The target is a rhodanese domain-containing protein from Gammaproteobacteria, and the sequence used here may be just one domain of it.

Target sequence: MSNFKNISVEEAKELLRADNYLIDIRDKESFSISHVEGALNLSDENIDDFIKNSKKNRPTIIYCYKGISSQKLAHYLSTQGFENAYSVDGGFENWKE

The binder is a nanobody, a single antibody domain whose framework supports the loops CDR1, CDR2 and CDR3. It is numbered sequentially along the chain, not by an antibody scheme.

Starting design: QVQLQESGGGLVQAGGSLRLSCAASGRTDNIKHTGWFRQAPGKEREFVAAISRSGSKTNYADSVKGRFTISRDNAKNTVYLQMNSLKPEDTAVYYCAAIPYYRESDDELYWGQGTQVTVSS

Predicted complex (target, then binder):
Amino acid sequence: MSNFKNISVEEAKELLRADNYLIDIRDKESFSISHVEGALNLSDENIDDFIKNSKKNRPTIIYCYKGISSQKLAHYLSTQGFENAYSVDGGFENWKE
Amino acid sequence: QVQLQESGGGLVQAGGSLRLSCAASGRTDNIKHTGWFRQAPGKEREFVAAISRSGSKTNYADSVKGRFTISRDNAKNTVYLQMNSLKPEDTAVYYCAAIPYYRESDDELYWGQGTQVTVSS
């Protein structure tokens, strides 16, 4: 069974203290204006390479603008073998600091 | 809905200065971050600078650091780009863009129409 977890911004920040992948799926222009430090901007252009090259047991924290589209990607990654996929509730909208 | 209008573009000699303005109207309380992009003929649009609503956080593309300064006047709902030491390579259409607090979709930015900056050698 493949699934992901919804987490709060606070829970995401705790996971970021250790090894992780931090994924921003917003458009490139939004990412350029502002993003969470350490995030990789993931799109159709680089998703296949990300999946091919990533350690599947490493926590993978995914956010979008509102926390909706990131759930779809988190689920998809879980079907591709990612053991610890997380979608951040409220997305970048809720990410303070 | 937010509307953005750029102004201040024009023709300037290399080494000169221009100040661009991005005036916001409509639901301006919905603006979280504002940035500038530019696009030269035959090239992709590239990031120039961005500023948070409070003005406390700014970032710049490496190609403009030390020459360009982004600032804002919240009483006027206007963001400025002061461009100093201009080079012919800075020639482009400059676009203002805003990230809202609340979006209907993850893909939505508000864009201005652009203002032409031409730097002659």

The site takes in the largely helical stretch from R26 to S34 of the target, a loop bearing Y65 and K66, and the region from F92 to K96. Each round makes a substitution in the best design so far and compares the variant with it. All the structures, and every gain, loss or tie in binding, are computed estimates rather than measurements.

Problem 1. Is the D106L variant predicted to bind the target less or more avidly than the starting design?

Solution. Less avidly. In the binder's CDR3, D106 rests against the target's Y65 and hydrogen-bonds to its S69. Leucine is similar in size but cannot form that bond, which may explain the loss. The variant has no reliably modelled pose, so its contacts are unknown.

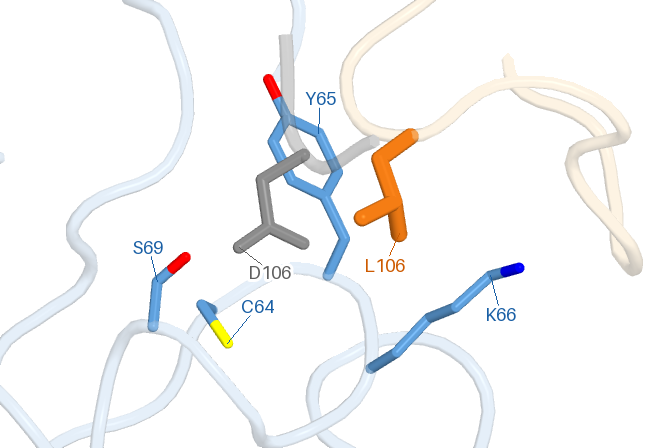
D106L is shown near the target's Y65, K66 and S69, with the old side chain gray, the new one orange and target residues blue. In every panel, a dashed line is a polar contact in that particular model; a bond that most other predictions lack is treated as absent in the text.

Problem 2. Assume L109W is introduced. Is binding predicted to drop?

Solution. Yes, steeply. L109, also in CDR3, lies against E29, S30 and I33 on the target's helix. Tryptophan keeps the hydrophobic character, but its large, rigid rings probably do not fit the same space. No dependable complex emerges, and leucine stays.

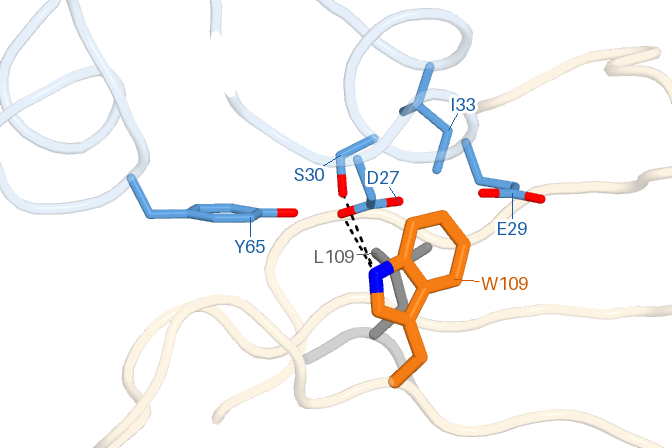
L109W is shown with the target's E29, S30, I33 and Y65.

Problem 3. After K32R, how well is this binder expected to bind?

Solution. Better than before. In CDR1, K32 leans on the target's F92 and hydrogen-bonds to its backbone. Arginine keeps both interactions and also bonds to the backbone of the target's W95. Its broad guanidinium group can donate hydrogen bonds in several directions, which plausibly suits this run of backbone carbonyls. Elsewhere, the binder's R103 gains contact with the target's K66. K32R is carried forward.

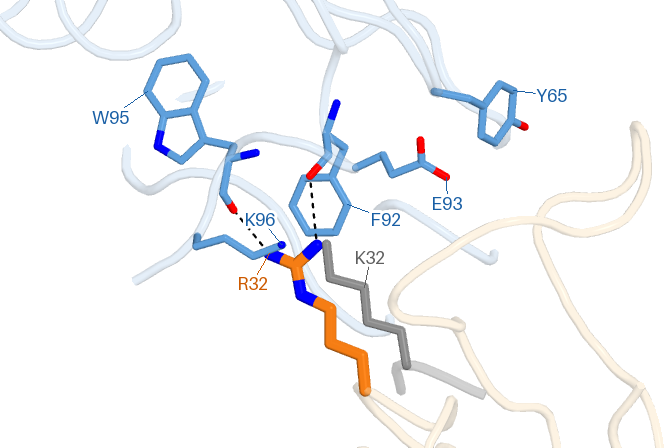
K32R is shown with the target's F92, E93, W95 and K96.

Problem 4. Does the R32L variant have a lower or higher predicted affinity than the best design so far?

Solution. Lower. Leucine cannot replace arginine's hydrogen bonds to the target's F92 and W95 backbone, and it only grazes F92. The binder's N59 gains a bond to the backbone of the target's S32, while L109 loses contact with the target's S30. A shorter, purely hydrophobic side chain seems a poor substitute at position 32.

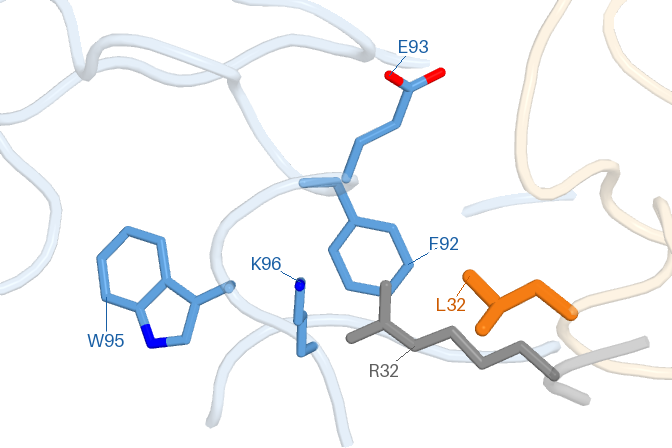
R32L is shown beside the target's F92, W95 and K96.

Problem 5. Suppose G35Y is made. Does predicted binding fall?

Solution. Yes, by a large margin. The binder's G35, in CDR1, makes only glancing contact with the target's I33. That might look like a gap to fill, but the tyrosine variant cannot be placed with confidence. A likely reading is that glycine's lack of a side chain leaves room that the target or neighboring binder residues need.

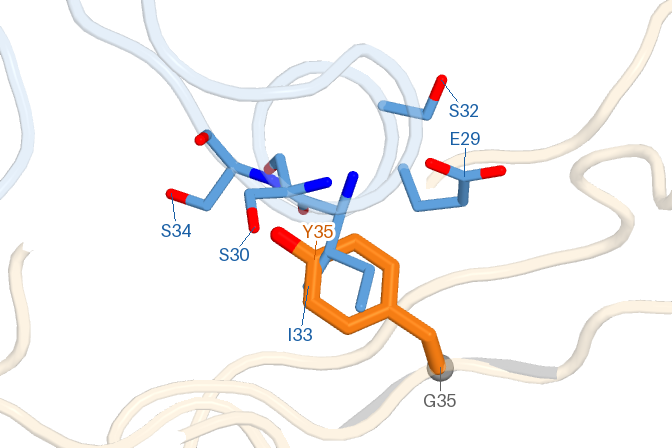
G35Y is laid onto the earlier design's pose, near the target's S32, I33 and S34.

Problem 6. With E108W in place, how good is the modelled binding?

Solution. Much poorer than before. E108, in CDR3, sits against the target's Y65. Tryptophan could in principle stack on a tyrosine, but this variant yields no trustworthy pose. The added bulk, the lost negative charge or both could be responsible.

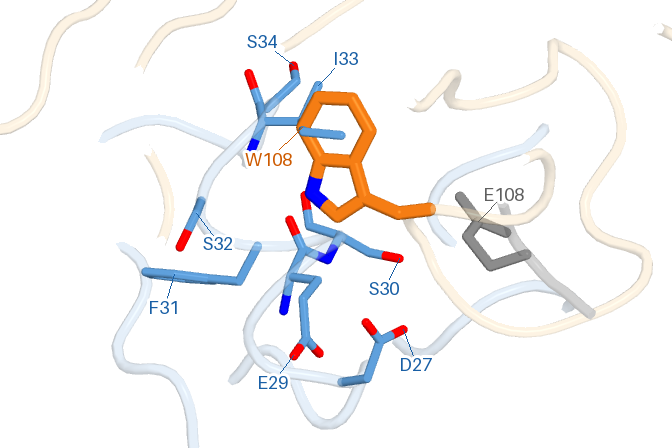
E108W is laid onto the earlier design's pose, with the target's D27, E29, S30 and I33.

Problem 7. Should the Y101N variant bind less or more avidly, according to the prediction?

Solution. About equally avidly. Y101 in CDR3 only brushes the target's E93, and asparagine does the same. The aromatic ring apparently adds little to this interface. With no improvement, the best design so far keeps its tyrosine.

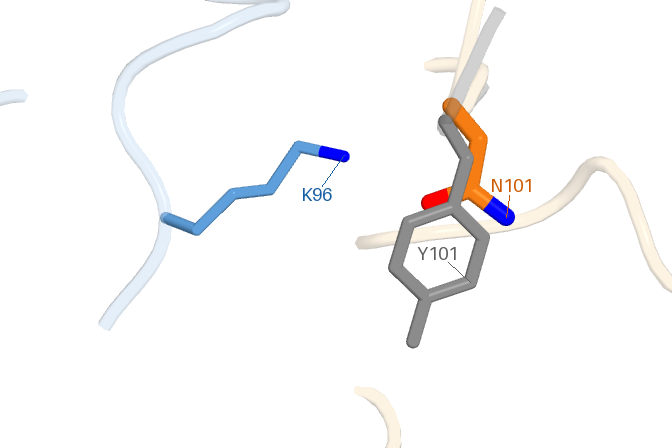
Y101N is shown with the target's K96.

Problem 8. Assume R32G is introduced. Is binding predicted to weaken?

Solution. Yes. Glycine has no lasting contact with the target, so the packing on the target's F92 and the bonds to its F92 and W95 backbone disappear. The binder's neighboring H33 also comes away from the target's I33. Together with the leucine result, this suggests that position 32 needs both reach and hydrogen-bond donors.

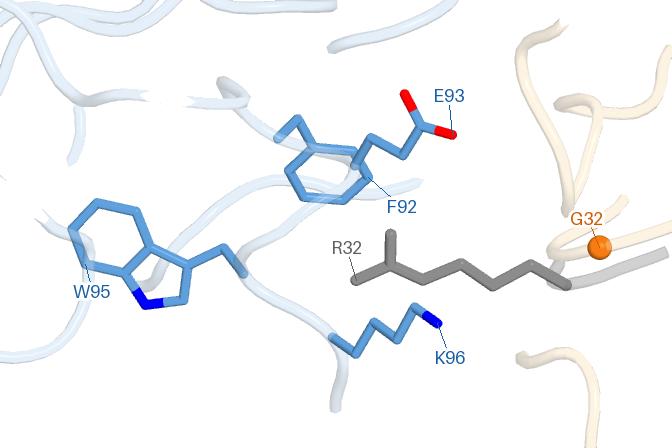
R32G is shown beside the target's F92, W95 and K96.

Problem 9. After G35M, how well is the nanobody expected to bind?

Solution. Far less well than before. Methionine is slimmer and more flexible than tyrosine, and would seem a natural partner for the target's I33, which glycine just reaches. Yet the pose is again too uncertain to interpret. Both results at position 35 fit the idea that there is little space here.

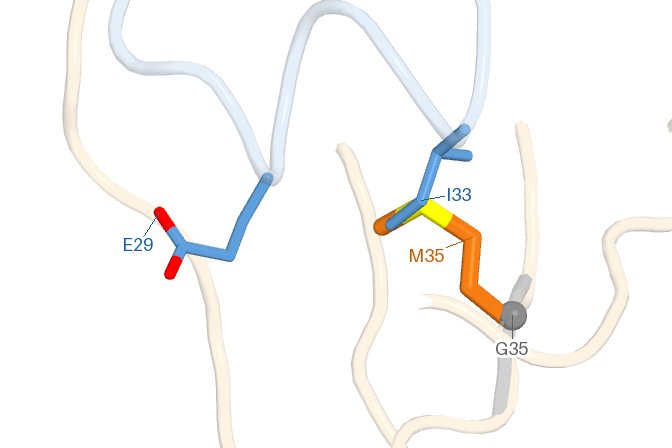
G35M is laid onto the earlier design's pose, with the target's E29 and I33.

Problem 10. Is the Y102F variant predicted to hold the target less or more tightly than the best design so far?

Solution. Less tightly. Removing the hydroxyl from this CDR3 residue turns a faint touch on the target's E93 into closer packing. The binder's K57 also gains a salt bridge to the target's E97, and its N59 bonds to the backbone of the target's S32. These gains do not explain the decline, and they show that a richer set of contacts need not mean a better design.

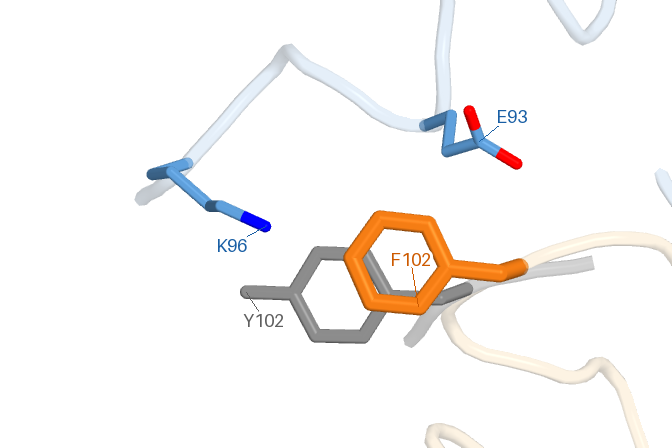
Y102F is shown with the target's E93 and K96.

Problem 11. Suppose the binder receives T34S. Does computed binding drop?

Solution. No, it stays about level. Serine keeps threonine's hydroxyl and sheds a methyl group, and either residue at this CDR1 position has only marginal contact with the target's I33. The binder's H33 loses its packing on that isoleucine, at no evident cost. The substitution is not kept.

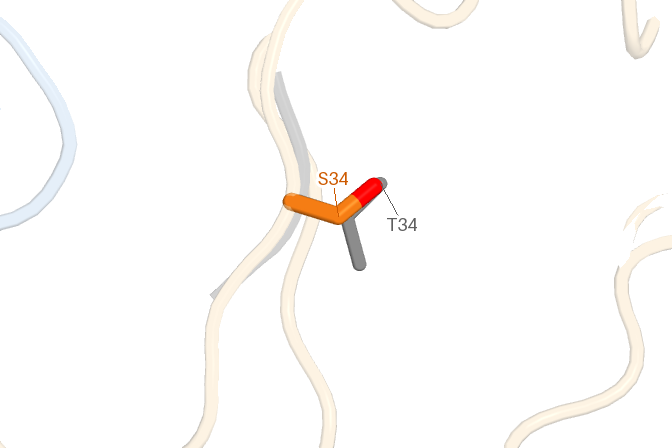
T34S is shown with no target residue close enough to be drawn.

Problem 12. After A97V, how does the binder fare in the prediction?

Solution. Less well than before. At the base of CDR3, alanine skims the target's I33, whereas valine packs against it. The binder's R103 gains hydrogen bonds to the target's S30 and Y65, but loses its packing on K66 and its backbone bond to E93. The binder's N59 gains a bond to the target's S32 backbone, and L109 leaves the target's S30. The branched side chain may nudge the loop into a less favorable fit.

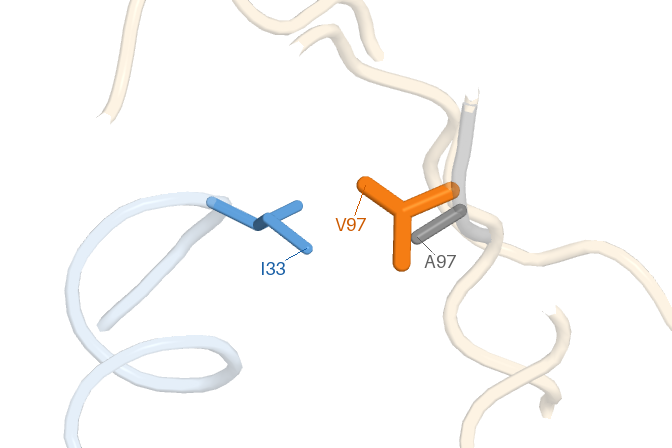
A97V is shown with the target's I33.

Problem 13. Is the L109V variant expected to bind less or more avidly than the best design so far?

Solution. Much less avidly. Valine is shorter than leucine and branches closer to the backbone, so it may fail to cover the target's E29, S30 and I33, though no reliable pose is available to check this. Since tryptophan also does badly, position 109 appears to depend on shape as well as hydrophobicity.

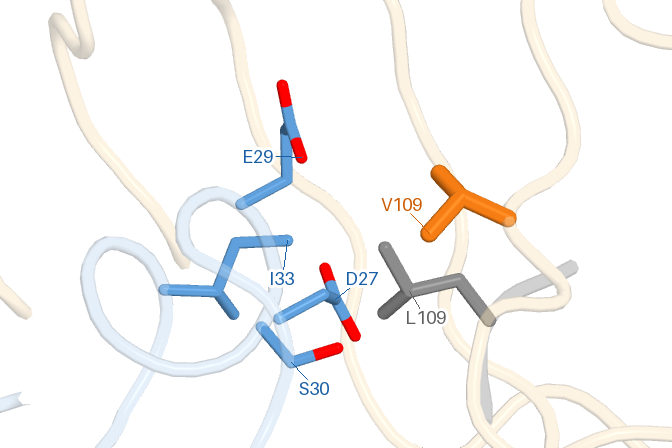
L109V is shown with the target's D27, E29, S30 and I33.

Problem 14. Assume Y102E is introduced. Is binding predicted to decline?

Solution. No, it is roughly unchanged. A new negative charge near the target's E93 might seem costly, but glutamate, like tyrosine, scarcely meets that residue. An aromatic ring is apparently not essential at position 102. The best design so far remains as it is.

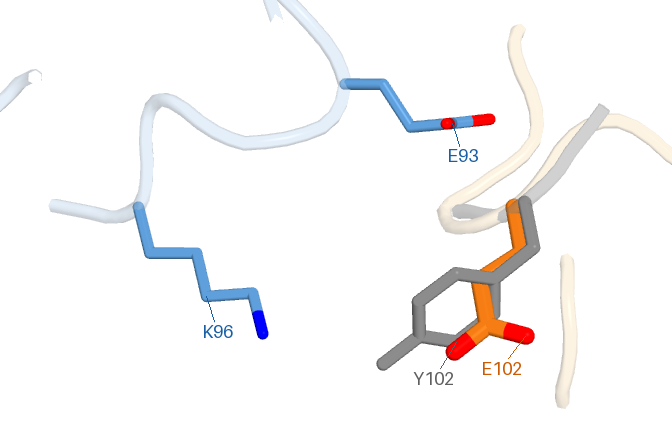
Y102E is shown with the target's E93 and K96.

Problem 15. After S105D, how well is this binder predicted to bind?

Solution. Better than before. S105 in CDR3 has no persistent target contact, while aspartate lightly touches the target's Y65 and K66. The binder's E108 gains a hydrogen bond to the target's S30, although R103 stops packing on the target's Y65 and K66, and L109 on its I33. Attraction to the positive K66 or a resettling of the loop could account for the gain, but the contacts do not decide the matter. S105D joins K32R in the best design so far.

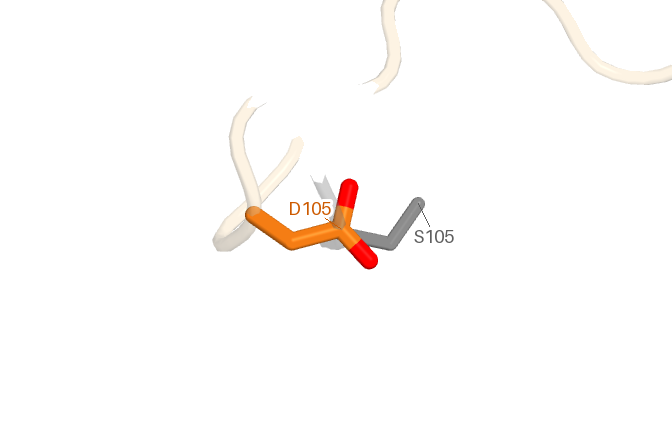
S105D is shown with no target residue near enough to be drawn.

Problem 16. Does the R103K variant have a lower or higher computed affinity than the best design so far?

Solution. About the same. In this design, R103 of CDR3 makes backbone hydrogen bonds with the target's K66 and E93, and lysine preserves them. Such bonds presumably do not need a guanidinium group, and the positive charge is retained too. Arginine stays.

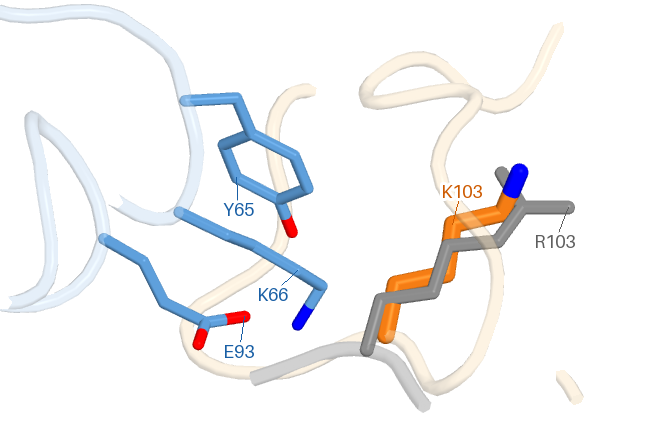
R103K is shown with the target's Y65, K66 and E93.

Problem 17. Suppose Y102N is made. Does predicted binding fall?

Solution. Yes, sharply. Y102 now packs against the target's E93, and asparagine replaces that with a backbone hydrogen bond. The binder's F47, K57 and N59 gain contacts with the target's I33, E97 and S32, respectively. However, the binder's I99 leaves the target's F92, and E108 loses both its salt bridge to the target's R26 and its hydrogen bond to S30. This wider rearrangement may cause the loss, but no simple rule of size or polarity explains all the results at position 102.

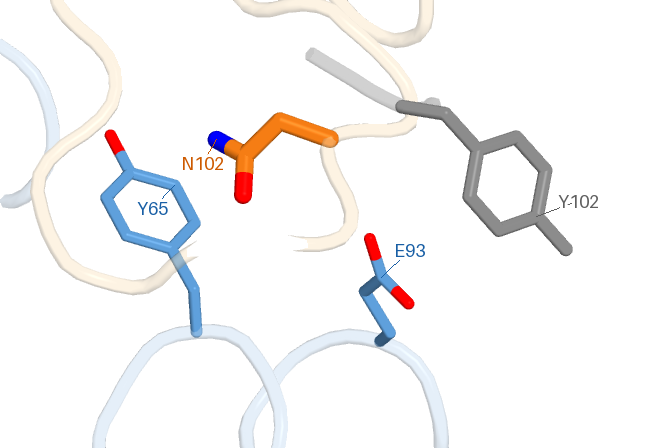
Y102N is shown with the target's Y65 and E93, the old binder laid onto the new pose.

The best design overall is K32R/S105D. It is predicted to bind far better than the starting design, and its interface is modelled with moderate confidence.

Final design: QVQLQESGGGLVQAGGSLRLSCAASGRTDNIRHTGWFRQAPGKEREFVAAISRSGSKTNYADSVKGRFTISRDNAKNTVYLQMNSLKPEDTAVYYCAAIPYYREDDDELYWGQGTQVTVSS

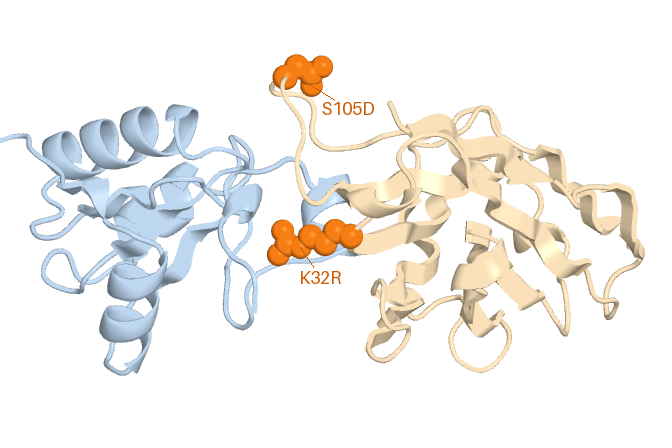
The whole final complex is shown with the target pale blue, the binder pale orange and the side chains that differ from the start as orange spheres.

The predictions favor a binder that fits closely over the target's E29, S30, S32 and I33. The binder's H33, F37, F47, A50, I99, L109 and W111 supply this mostly aromatic and aliphatic surface, although only L109 among them is tested. Leucine is preferred there to both a larger and a smaller residue, and the nearby positions 35 and 97 do best as glycine and alanine.

Around that patch, the models favor polar partners. Arginine at binder position 32 bonds to the target's F92 and W95 backbone, and glutamate at 108 pairs with the target's R26 and S30. Aspartate is preferred to serine at 105 and to leucine at 106, though the latter is tested only in the starting design. Either arginine or lysine serves at 103. The framework's E44 and R45, both untested, form salt bridges with the target's K28 and E29.

Binder positions 34 and 101 tolerate the substitutions tried, while tyrosine remains the safest choice at 102. The predictions argue against adding bulk near the target's I33, trading the polar side chains at 32, 106 and 108 for hydrophobic ones, and judging a substitution by its new contacts alone.